The target was the UPF0102 protein GNP35_08915 from Psychrosphaera: MCKEKSLSNQSKTNNQTAKQKVGSLKEQQAKDFLIDSGLYFVDQNFNCKLGEVDLIFTNYDKTTFIFVEVRYRKNSAFGGAAQSVTYQKQQKVKKAAIFYLQKRKLDPNIRFDVIAFENNQLNWIQSAFS

The starting design was a 71-residue minibinder: MSPEEAFREILGDGGEEFLEELEAAGASLEEAREAFAFFRRLLRRVLGRPFSREEVLSLDAFEAELERRFQ

Predicted structure:
């Protein structure tokens, strides 16, 4: 059972609320894109004490779970969105994926993808890290 | 950070969260063992390689702690 499906952030400041709305719009774009690409939506904004996952999808027969990090960069001078996913962030996504699957007693194939927005262009990097 | 350091990070804070959730659910010792065996299998899948000798020892020590807590 997913116990942390609801958003975990409280709106404390107006500036953070505005950034949350921009991030939510990009996340929705990524979700729609992945649905249109033939993936099956499972869950979003899964959080636990160890980490978080933006979007969770499966293939048709649920043999593969795809854990997706959505990245938005204003400045791509730092080598692109997939290269900007730090090792620390990768570990948080992996930890969250382990707990998500363990709670549901699921043992599928696992894939970690990145949807990167650079200059408002969507790039889908499949198997971005392992 | 080395893979060994990343593994310890996962088993450190992640291990504590795992045990707390099992306790909150009222898991029996048998249920906790089964959950850990499944957790261990998922962790290996995410690492994408066999556990090293040091990682196996750490997992065994964690299992001993789990058994102590749920006896």
């Amino acid at each position: 059972m997913c116990k942390e499906k609801s958003l975990s952030n409280q709106s404390k400041t107006n500036n953070q609320t505005a950034k949350q709305k921009v991030g939510s719009l990009k996340e929705q774009q990524a979700k729609d894109f992945l649905i249109d690409s033939g993936l099956y939506f499972v869950d979003q904004n899964f959080n636990c004490k160890l980490g978080e996952v933006d979007l969770i999808f499966t293939n048709y027969d649920k043999t593969t779970f795809i854990f997706v990090e959505v990245r938005y960069r204003k400045n791509s001078a730092f080598g692109g969105a997939a290269q900007s996913v730090t090792y620390q962030k990768q570990q948080k996504v992996k930890k969250a994926a382990i707990f998500y699957l363990q709670k549901r007693k699921l043992d599928p194939n696992i894939r970690f993808d990145v949807i990167a927005f650079e200059n408002n262009q969507l790039n889908w990097i499949q198997s971005a890290f392992s | 950070m080395s893979p060994e350091e990343a593994f310890r990070e996962i088993l450190g804070d992640g291990g504590e969260e795992f045990l707390e959730e099992l306790e909150a659910a009222g898991a029996s010792l048998e249920e906790a063992r089964e959950a850990f065996a499944f957790f261990r299998r998922l962790l290996r899948r995410v690492l994408g390689r066999p556990f090293s000798r040091e990682e196996v020892l750490s997992l065994d020590a964690f299992e001993a702690e789990l058994e102590r807590r749920f006896q």

The site centred on a target helix carrying Lys94, Lys95, Ile98, Gln102 and Lys103. The binder's first helix lay against it and reached the target's Lys49 loop, while the second extended to the loop around Asp107. Every structure and change in binding you'll see was computed, not measured.

We begin with round one, where swapping in M1P, A6E and A35S gave a much stronger predicted binder. At the binder's tip, Pro1 touched the target's Gln88 instead of Tyr87. Ala6 had only grazed Gln91, whereas Glu6 rested against it and formed a salt bridge with Lys95. In the second helix, Ser35 added a hydrogen bond to the target's Lys105. Polar partners for these lysines plausibly helped, and all three changes were kept.

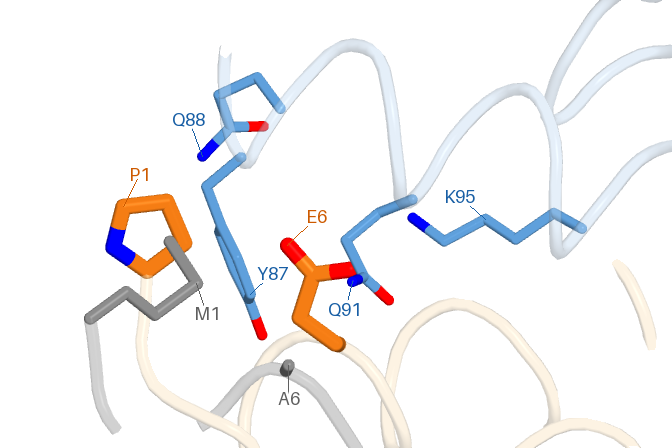
A6E and M1P near the target's Tyr87, Gln88, Gln91 and Lys95, with old side chains gray, new ones orange and target residues blue. These views use one predicted model apiece and draw its polar contacts as dashes; only those that persist from model to model count as bonds in the text.

In round two, E6L, E9Q and I10L made the predicted interaction far weaker than in the best design so far. The binder's Glu6, Glu9 and Ile10 had all met the target's Lys95, the glutamates through salt bridges. Removing both charges may have been the trouble, but the variant could not be placed reliably.

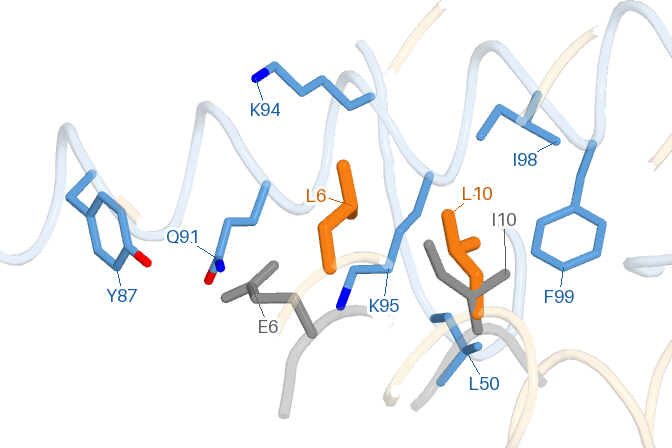
E6L and I10L near the target's Gln91, Lys94, Lys95 and Ile98.

The binder bearing I10V, F18I and F38E, in round three, was predicted to underperform badly, and its position was uncertain. The first two changes shrank side chains lying against the target's Lys95 and Gln102. The third replaced a ring covering Gln102 and the Lys105 to Asp107 loop with an acid that Asp107 might repel.

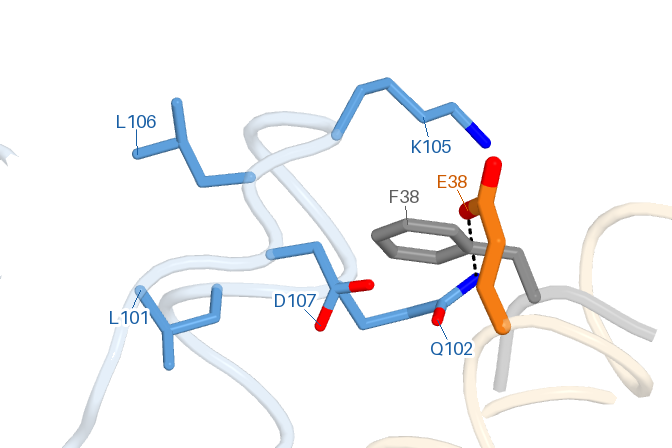
F38E beside the target's Gln102, Lys105, Leu106 and Asp107.

Round four brought E9D and E17N, and left the binder much stronger in the prediction. The shorter Asp9 kept its salt bridge to the target's Lys95. Glu17 had touched the target's Met1 and Cys2; neutral Asn17 lay against the target's Cys2 and Leu50. Meanwhile the binder's Glu6 switched from Lys95 to Lys94, so perhaps the acids were better shared between the lysines. Both changes went forward.

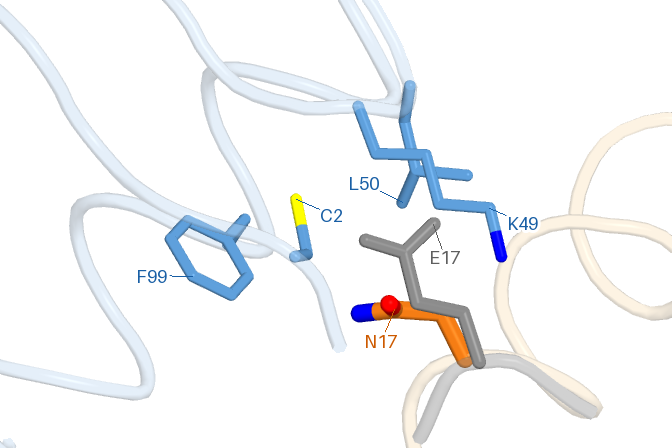
E17N among the target's Cys2, Lys49, Leu50 and Phe99.

E21N and L42F, in round five, weakened the modelled interaction sharply, leaving no trustworthy pose. The binder's Glu21 had paired with the target's Lys103, and Leu42 had nestled against Ile98, Leu101 and Gln102. Asparagine cannot form that salt bridge, and phenylalanine may have been too bulky.

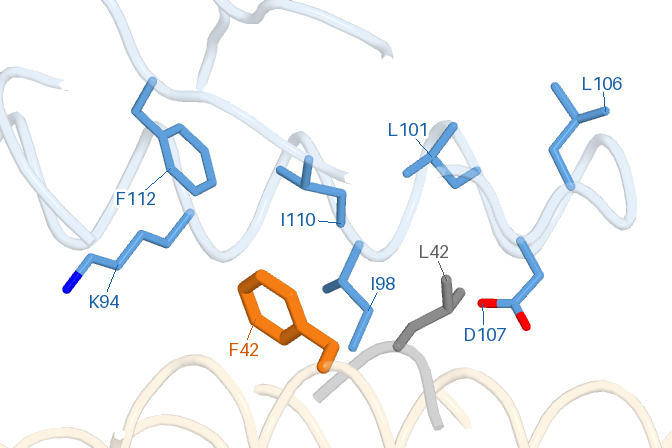
L42F near the target's Ile98, Leu101, Leu106 and Ile110.

In round six, the binder with F18Y and R45A fell far behind in predicted binding and had no dependable placement. Tyrosine added a hydroxyl to a ring that had touched the target's Gln102. The likelier culprit was losing Arg45, which had a salt bridge to the target's Asp107 and hydrogen bonds to Asn109 and the Pro108 backbone, all beyond alanine's abilities.

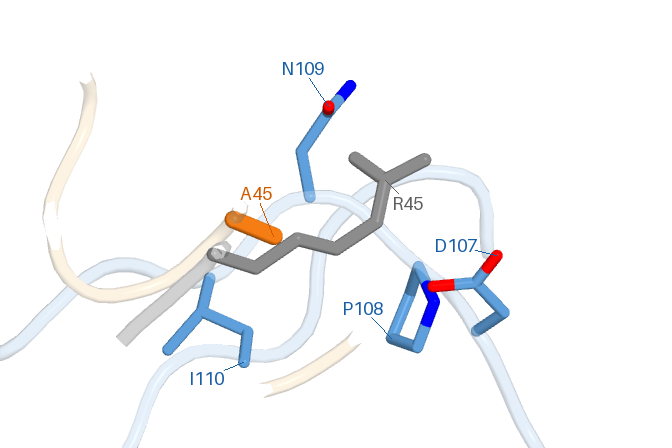
R45A facing the target's Asp107, Pro108, Asn109 and Ile110.

Swapping in D9L, E21Y and L43F for round seven produced a much weaker predicted binder. The pose shifted: Leu9 went to the target's Lys49 and Leu50, and Tyr21 merely brushed Lys105. Phe43 met the target's Ile98 more fully than leucine had, but apparently could not repay the lost salt bridges to Lys95 and Lys103.

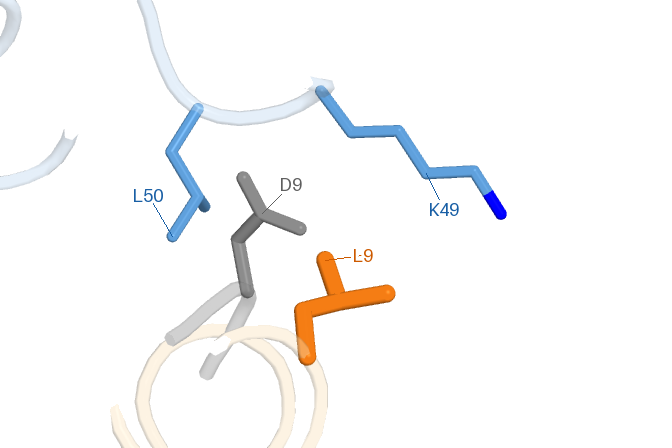
D9L beside the target's Lys49 and Leu50.

In round eight, P1F, E6H and F39Y made the computed interaction far weaker. Neither Phe1 nor His6 held a steady contact, giving up the target's Tyr87 and the salt bridge to Lys94. Tyr39 still touched Ile98, but without the earlier backbone hydrogen bond to Gln102.

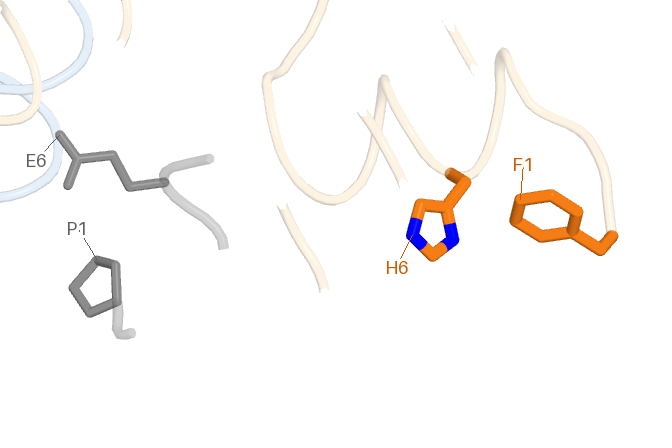
E6H and P1F on the binder.

The binder carrying L42A and V46P, in round nine, greatly underperformed in the prediction, with no convincing pose. Leu42 and Val46 had covered the target's hydrophobic Ile98, Leu101 and Phe112. Alanine probably left a gap, and proline tends to disrupt a helix.

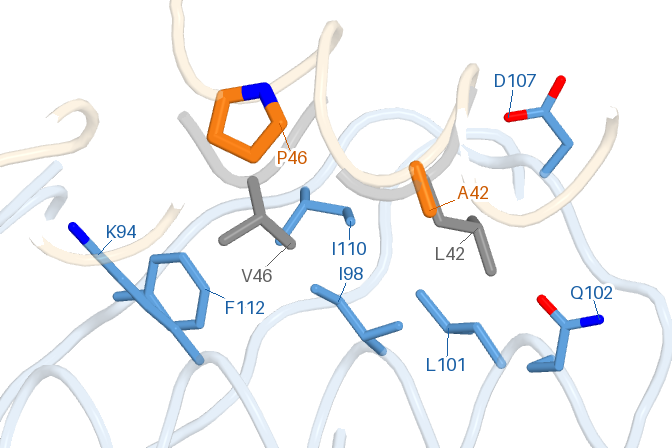
L42A and V46P near the target's Ile98, Leu101, Ile110 and Phe112.

Round ten's P1L and E20K left a binder expected to be much weaker. Leu1 only skimmed the target's Tyr87, where proline had rested. In the first helix, Glu20 had paired with the target's Lys49; Lys20 found no stable partner, as you might expect between like charges.

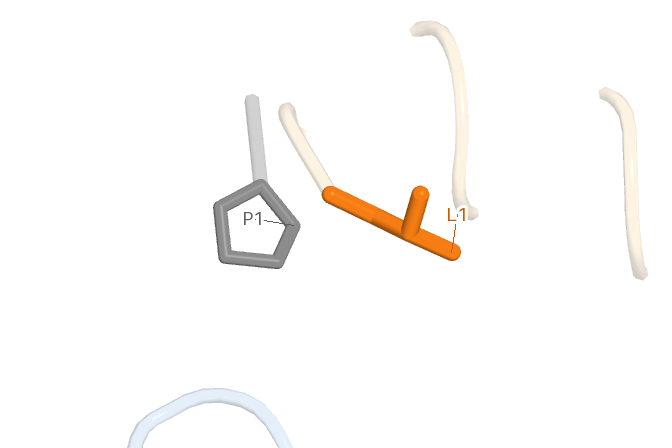
P1L at the binder's tip.

In round eleven, E21T, F38Q and L42V made the predicted interaction weaker. Thr21 gave up the salt bridge to the target's Lys103. Gln38 hydrogen bonded to the backbone of the target's Leu101 and Leu106, and Val42 stayed on Ile98 and Leu101, but both lost Gln102. The binder's backbone hydrogen bonds to Gln102 also disappeared.

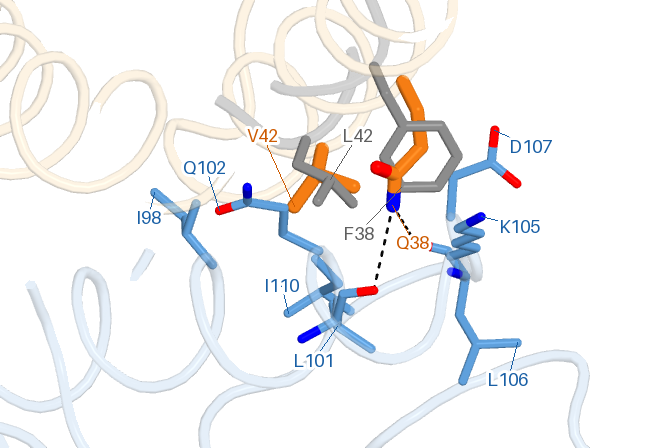
F38Q and L42V near the target's Leu101, Gln102 and Leu106.

With E6D and F38R, round twelve's binder was predicted to underperform. Asp6 hydrogen bonded to the target's Tyr87 but traded Lys94 for Lys95, which Asp9 had already been pairing with. Arg38 touched the target's Lys105 and Asp107 while losing Gln102 and Leu106. Either change could have been responsible.

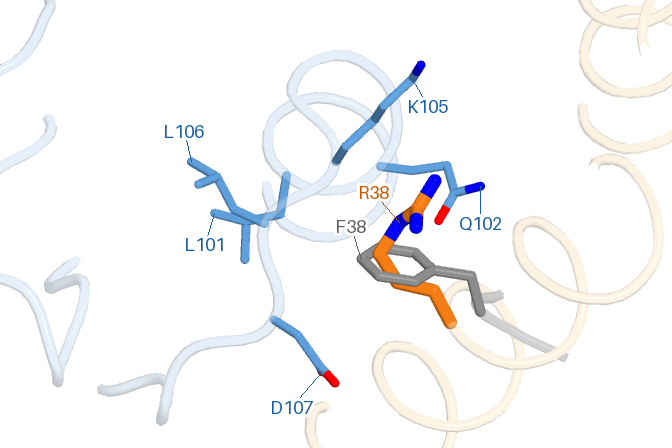
F38R beside the target's Gln102, Lys105, Leu106 and Asp107.

Swapping in G14T and F38L in round thirteen gave a stronger predicted binder. Gly14 had no side chain to offer, whereas Thr14 reached from the first helix to the target's Lys95 and Ile98. Leu38 retained phenylalanine's contacts with Gln102, Lys105 and Asp107. Filling the space at position 14 may explain the gain, though it was not tested alone. Both changes were adopted.

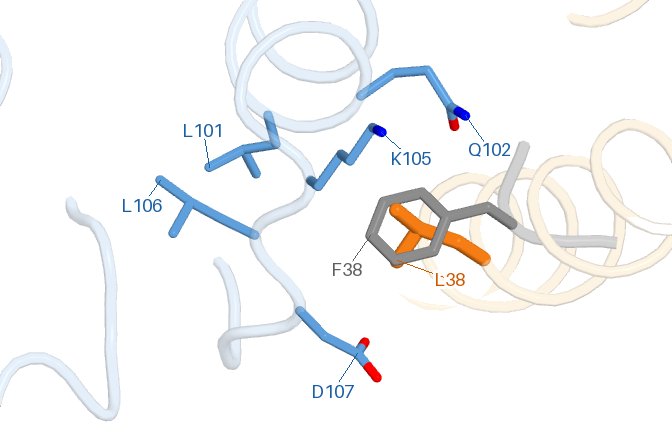
F38L beside the target's Gln102, Lys105 and Asp107.

In round fourteen, D9P, D13G and L42V made the modelled interaction much weaker. The binder's Asp9 and Asp13 had both formed salt bridges with the target's Lys95. Their replacements removed those charges and are poor helix formers too, and the binder's Glu6 lost Lys94. Val42 touched the target's Ile98 and Leu101 but again missed Gln102.

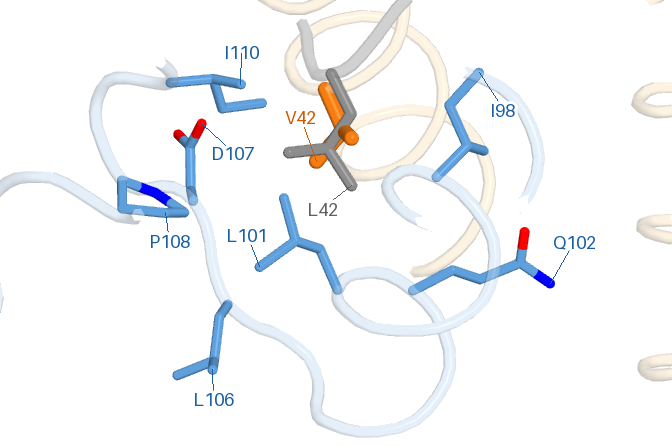
L42V near the target's Ile98, Leu101 and Gln102.

The binder bearing N17E and L38R, in round fifteen, was predicted to perform about like the best design so far, and was not kept. Glu17 retained the target's Leu50 and Phe99 and added a salt bridge to Lys49, while Arg38 exchanged Gln102 for Leu106. The effects may have cancelled, or both may have been small.

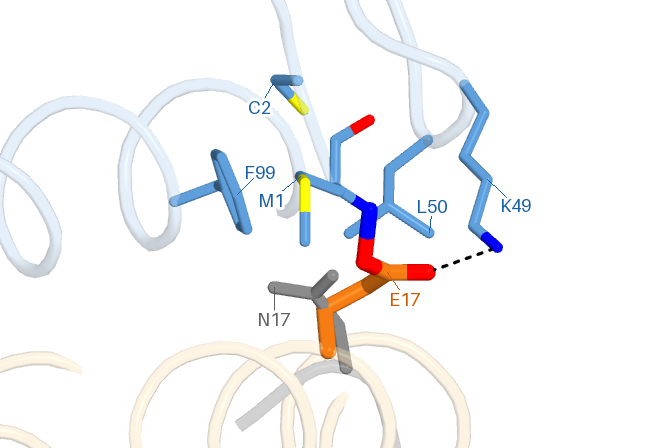
N17E near the target's Lys49, Leu50 and Phe99.

Round sixteen's L38A and L42F left a weaker predicted binder. Phe42 spread beyond the target's Leu101 and Gln102 to Ile98, Leu106 and Asp107, so a ring could fit there. But Ala38 made no lasting contact, and the binder's backbone hydrogen bonds to Gln102 were lost.

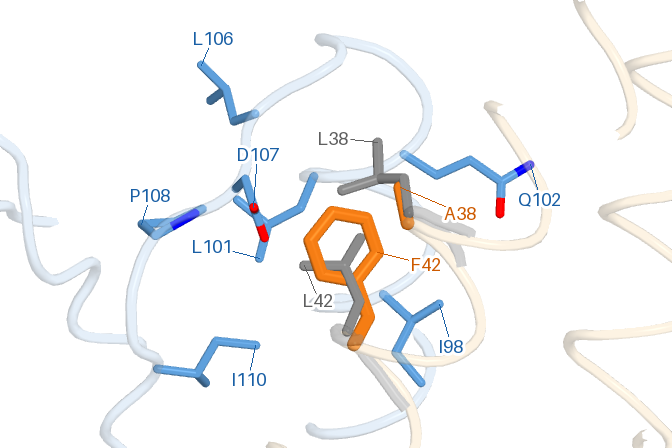
L42F and L38A near the target's Ile98, Leu101, Gln102 and Asp107.

That left round thirteen's design as the overall best, with a confidently modelled interface and far stronger predicted binding than the start. It carried M1P, A6E, E9D, G14T, E17N, A35S and F38L: PSPEEEFRDILGDTGENFLEELEAAGASLEEARESFALFRRLLRRVLGRPFSREEVLSLDAFEAELERRFQ

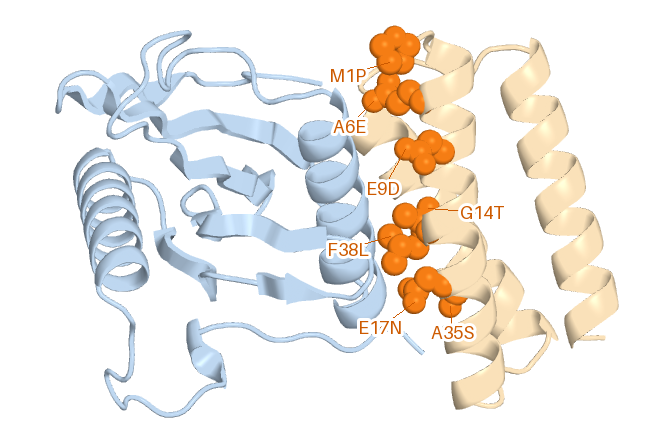
The final complex, with the target pale blue, the binder pale orange and side chains that differ from the start as orange spheres.

So what does this target want? Since changes always came in groups, each preference is an inference. Along the binder's first helix, the predictions favor acids facing target lysines: Glu6 for Lys94, Asp9 and Asp13 for Lys95, and Glu21 for Lys103. They also favor keeping Ile10, Thr14 and Phe18 against the target's helix, and Pro1 by its Tyr87. Position 17 accommodated asparagine or glutamate.

In the second helix, they favor hydrophobic side chains, Leu38, Phe39, Leu42 and Val46, over the target's surface around Ile98, Leu101 and Gln102, with Arg41 and Arg45 pairing with its Asp107. They argue against removing or reversing the binder's acidic charges at 6, 9, 13, 20 and 21, cutting positions 38, 42 or 45 down to alanine, and putting proline within either contacting helix.